# Reading a nanobody's interface with a HicB family antitoxin

A tyrosine sits on a glutamate-rich helix of the target, a type II toxin-antitoxin system HicB family antitoxin from Actinomycetota. That helix, neighbouring strands and loops form the site for a nanobody binder.

Target: MFDVVIVAESEGGYSVFVPELPSVATQGETIEEARTNAQEAIEGYLEVMHEDGLPIPSVHRDRVAVHAA

Starting nanobody: QVQLQESGGGLVQPGGSLRLSCAASGSSRLPNLMGWYRQPPGKQREWVATINILGVTDYADSVKGRFAISRDNAKNTVYLQMNDLKPEDTAVYYCNALLLRRRSWGQGTQVTVSS

Every structure and binding outcome here is computed, not measured. Numbering runs sequentially along each chain, without an antibody scheme. Mutations are always in the binder, and each variant is compared with the baseline, the best design so far.

## 1. N52H and R103W

Do N52H and R103W improve the fit to the target? No, predicted binding worsens sharply. Binder N52, in CDR2, hydrogen-bonds to the backbone of target P22, while R103, in CDR3, forms salt bridges with target E51 and D52. The variant has no reliable placement, and either bulky ring could be responsible.

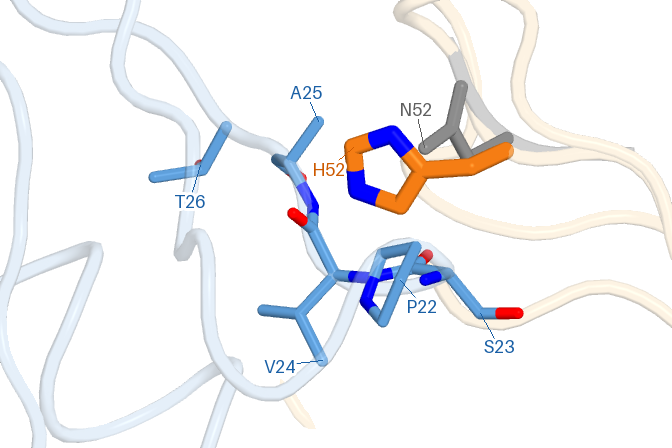
N52H, laid onto the baseline's pose, is shown by target P22, S23 and A25, with the old side chain gray, the new orange and target residues blue. Only one of the repeated predictions is pictured each time, with dashes for its possible hydrogen bonds; the text follows the consensus of the predictions, so the two can differ.

## 2. N32I and L98I

Does pairing N32I with L98I enhance affinity, reduce it or leave it alone? It greatly reduces predicted affinity. Isoleucine cannot reproduce the side-chain hydrogen bonding of CDR1's N32, which engages target A25 and T26. It also reshapes position 98 in CDR3, which rests on target V48. No dependable pose emerges to separate the effects.

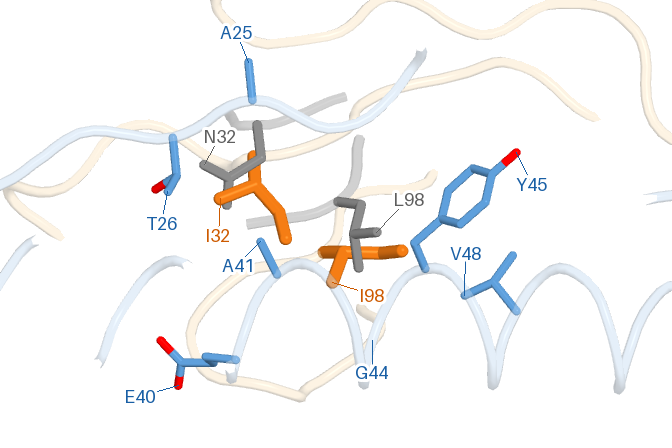
N32I and L98I are shown with target A25, T26 and V48.

## 3. N52S and R101P

Is the variant with N52S and R101P an upgrade or a downgrade? A predicted downgrade. Serine shortens the side chain lying against target S23 and A25. Proline removes the CDR3 arginine's charge, which pairs with target E43 and E47. Either loss may matter, but the new arrangement is uncertain.

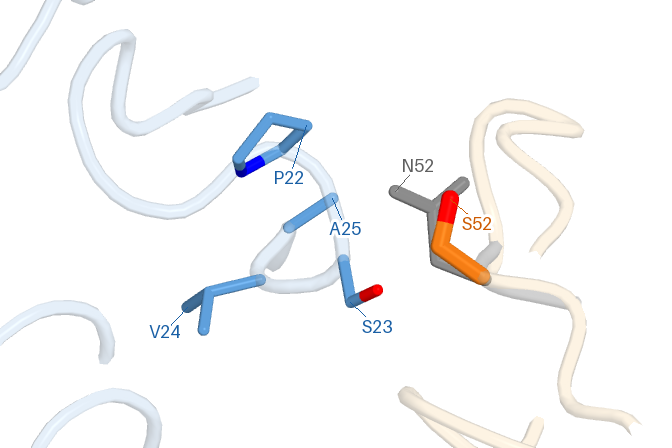
N52S, laid onto the baseline's pose, is shown near target P22, S23 and A25.

## 4. L54I and V56M

Do L54I and V56M gain affinity? No, they lower it in the prediction. In CDR2, binder L54 leans on target A25, and V56 on target P22. Both replacements stay hydrophobic, so shape may be the problem, though no trustworthy pose confirms this.

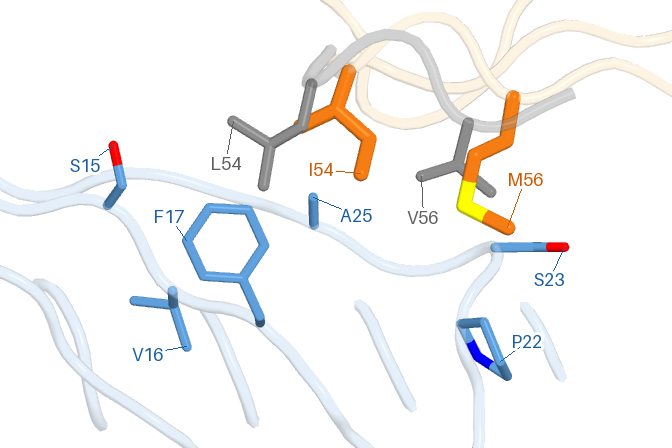
L54I and V56M are shown beside target P22 and A25.

## 5. R101E

Does R101E improve complementarity? No, modelled binding worsens, and the placement becomes uncertain. The mutation puts a negative charge where arginine lies against target E40 and pairs with E43 and E47. Lost attraction, perhaps compounded by repulsion, is the likely cause.

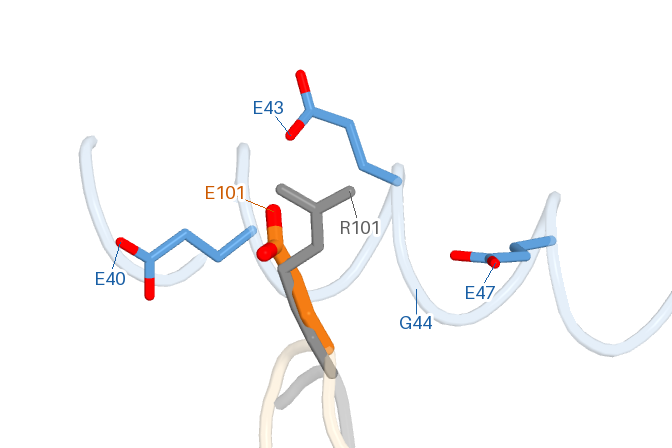
R101E is shown among target E40, E43 and E47.

## 6. L33F and L98V

How would you classify L33F with L98V? It is predicted to be affinity-reducing. Phenylalanine enlarges a CDR1 residue nestled against target S23 and Y45, while valine shortens the reach toward target V48. Crowding or lost packing could explain this, but the pose is unresolved.

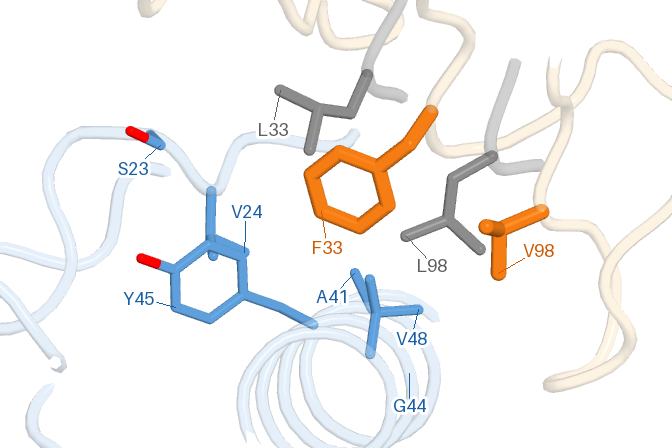
L33F and L98V are shown with target S23, Y45 and V48.

## 7. L33N and L100G

Are L33N and L100G a step up or down? A step up in predicted binding, and both enter the baseline. Binder position 33 trades packing on target S23 and Y45 for a hydrogen bond to the S23 backbone. In CDR3, position 100 gives up its contact with target N37 and, as glycine, only grazes target E40, A41 and G44. The new bond or the reduced bulk may help; neither is tested alone.

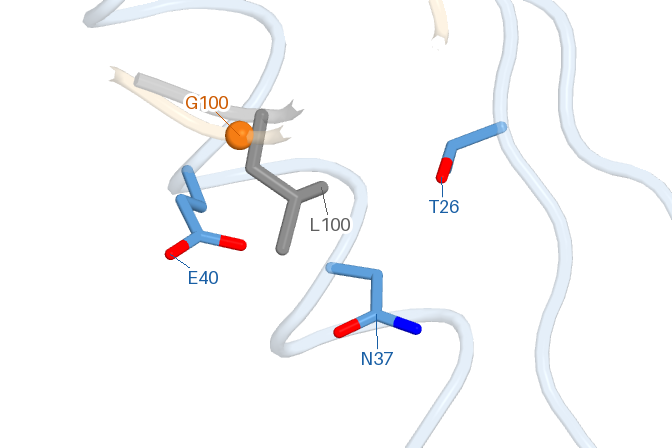
L100G is shown near target T26, N37 and E40.

## 8. L30S and R101Y

Do L30S and R101Y raise affinity? No, computed affinity falls. Binder L30, in CDR1, merely brushes target Q27, and serine makes no lasting contact. Y101 still lies against target E40 but loses G44, and a hydrogen bond replaces the salt bridge to E43. That neutral bond may be a poor substitute.

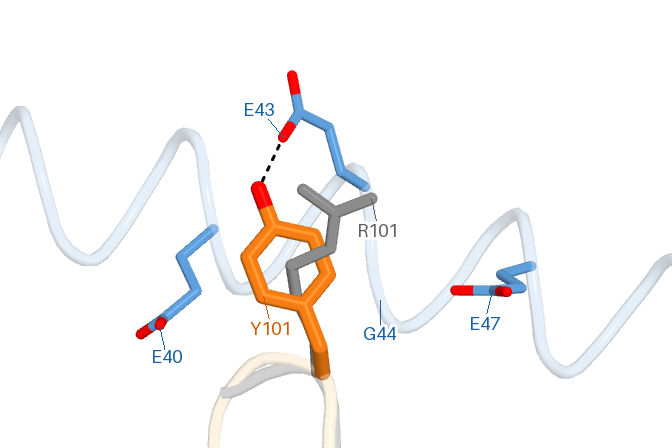
R101Y is shown with target E40, E43, G44 and E47.

## 9. L98F and R101H

Do L98F and R101H make a better match for the target? No, binding is predicted to weaken. Binder F98 keeps target G44 and V48 and adds Y45. H101 hydrogen-bonds to target E43 and E47 but lacks the salt bridge. Added contacts need not mean improvement, and the missing charge is again a suspect.

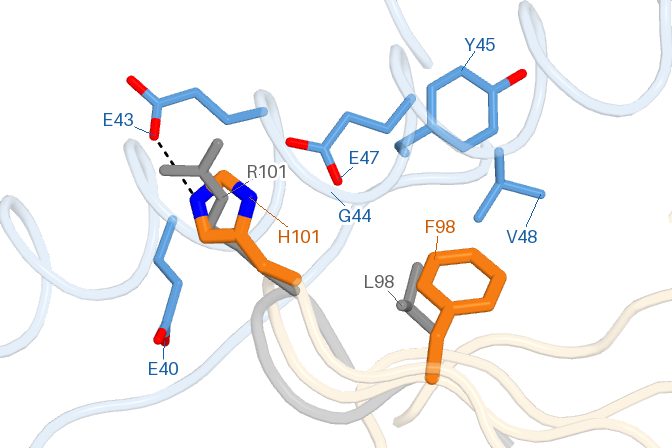
L98F and R101H are shown along target E43, G44, Y45, E47 and V48.

## 10. L98I

Is L98I alone enhancing, reducing or neutral? It strongly reduces predicted affinity. Isoleucine keeps target V48 but loses G44, as does binder R101. Branching closer to the backbone probably stops CDR3 from settling against the helix, which may also have hurt variant 2.

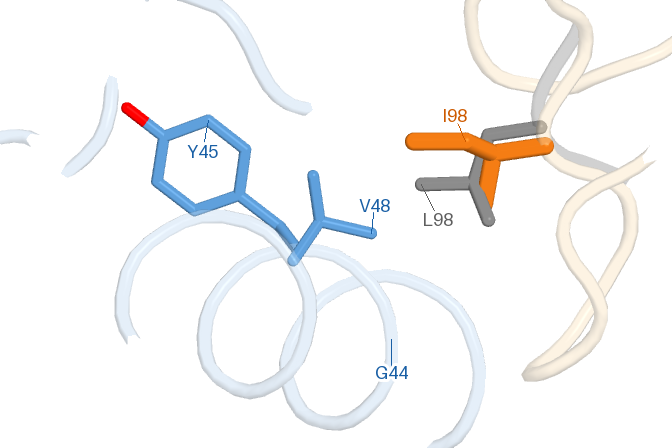
L98I is shown against target G44, Y45 and V48.

## 11. R103L

Is R103L an upgrade or a downgrade? A large downgrade in modelled binding, with no credible pose. Arginine lays its stem on target V48 and its charged tip by E51 and D52. Leucine offers only a hydrophobic surface, suggesting that the salt bridges are important.

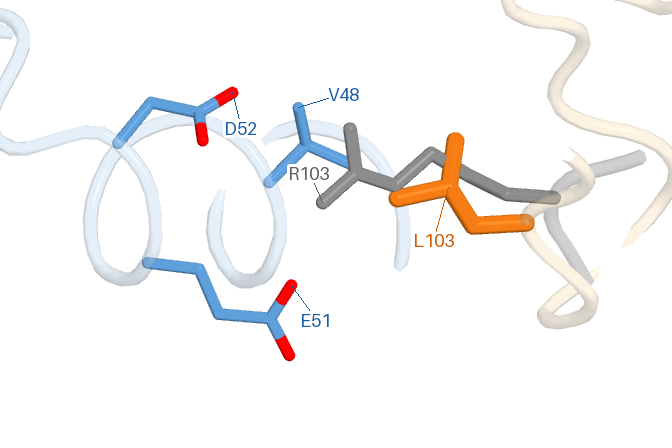
R103L is shown with target V48, E51 and D52.

## 12. D58E and R103L

Does combining D58E with R103L gain affinity? No, predicted affinity drops steeply and the pose is in doubt. Binder D58, in CDR2, only skims target S23 and P57. R103L does comparable harm alone, so this says little about lengthening that acid.

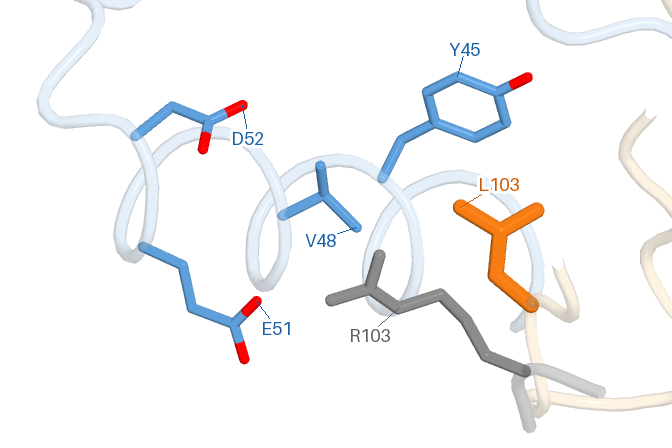
R103L is shown near target Y45, V48, E51 and D52.

## 13. R29L and V56I

Do R29L and V56I improve complementarity? No, computed binding is far poorer, with no settled placement. In the baseline, CDR1's R29 forms a salt bridge with target E40, while V56 is only lightly in touch with target P22. Losing the charge seems the likelier cause, though it is not isolated.

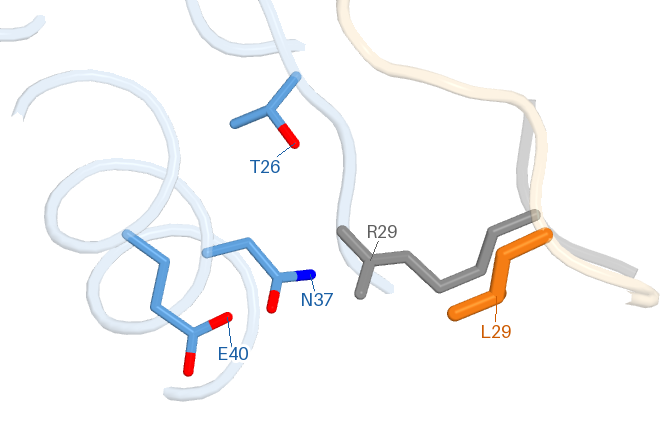
R29L is shown beside target T26, N37 and E40.

## 14. R29M and N33D

Which way do R29M and N33D move affinity? Far downward, the prediction says. Methionine cannot pair with target E40, and aspartate puts a charge where binder N33 bonds to the target S23 backbone. With the geometry uncertain, either could be to blame.

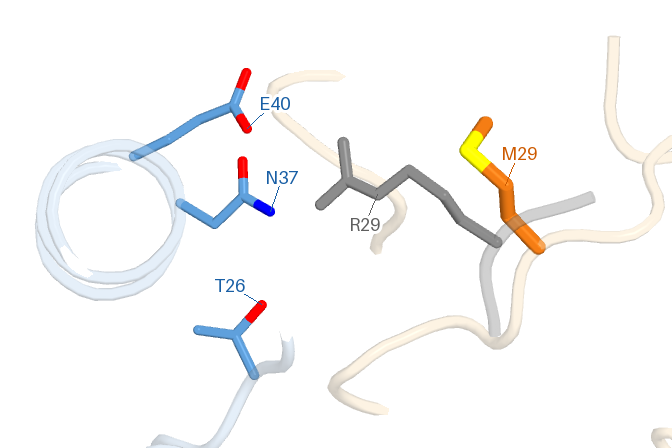
R29M, laid onto the baseline's pose, is shown near target T26, N37 and E40.

## 15. N32D

For binding, is N32D a step up or down? A predicted step up, and it joins the baseline. Aspartate keeps the hydrogen bond to target T26 and now also packs against it, while binder R29 gains its own bond to T26. The carboxylate may suit the threonine's hydroxyl and help position the nearby arginine.

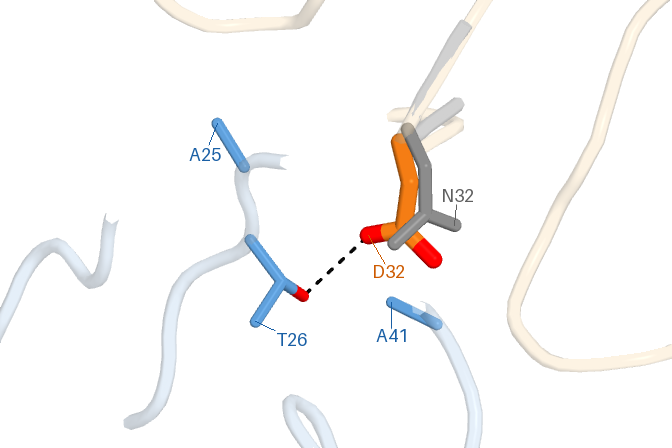
N32D is shown with target A25, T26 and A41.

## 16. N33R and T57P

Do N33R and T57P bring a gain in affinity? Yes, predicted affinity improves, and both are kept. Binder R33 retains the bond to the target S23 backbone and reaches Y45, combining what asparagine and leucine offered. Binder D32 now meets target A41, and D58 hydrogen-bonds to target S23. Position 57 in CDR2 has no stable target contact before or after, but proline may stiffen the loop, so credit cannot be assigned.

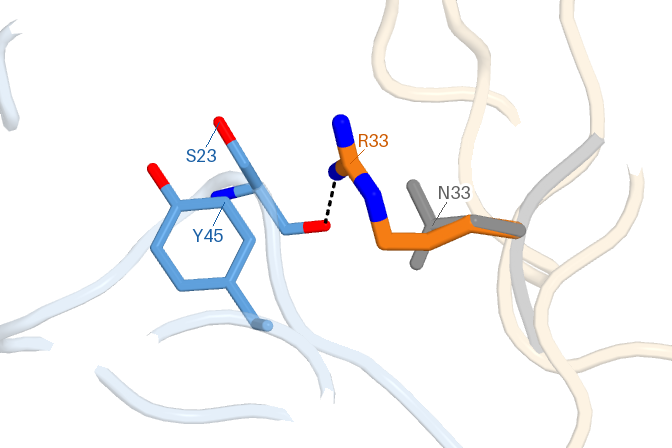
N33R is shown with target S23 and Y45.

## What this target wants

The best design carries N32D, L33R, T57P and L100G. Its predicted binding is far better than the starting nanobody's, and its interface is modelled with confidence.

Final nanobody: QVQLQESGGGLVQPGGSLRLSCAASGSSRLPDRMGWYRQPPGKQREWVATINILGVPDYADSVKGRFAISRDNAKNTVYLQMNDLKPEDTAVYYCNALLGRRRSWGQGTQVTVSS

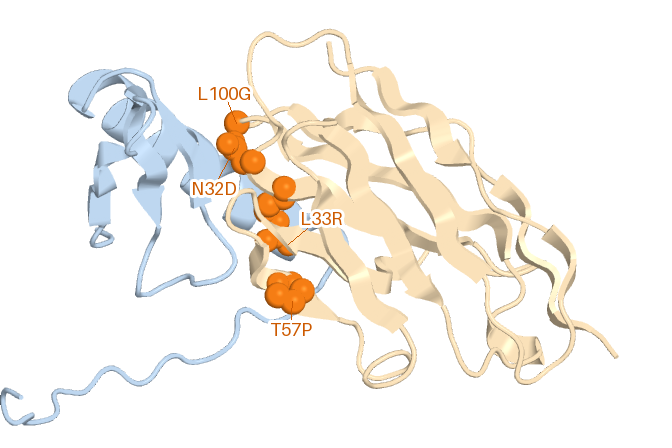
The final complex shows the target in pale blue and the binder in pale orange, with side chains that differ from the start as orange spheres.

Along the target's acidic helix, the predictions favor binder arginines at 101, facing target E43, and 103, facing E51 and D52. They favor leucine at 98 over target G44 and V48, and accept glycine at 100.

In CDR1, they favor aspartate at 32 and arginine at 29, both bonding to target T26, and arginine at 33, spanning target S23 and Y45. In CDR2, binder N52 and D58 supply hydrogen bonds around target P22 and S23, while I53 and L54 cover target A25. Framework Y37 and W47 meet target D52 and L54 respectively, though neither is varied.

The predictions argue most directly against an acid at 101, leucine at 103 and isoleucine at 98. Replacing binder R29 or N52 also looks risky, although that evidence comes only from paired mutations.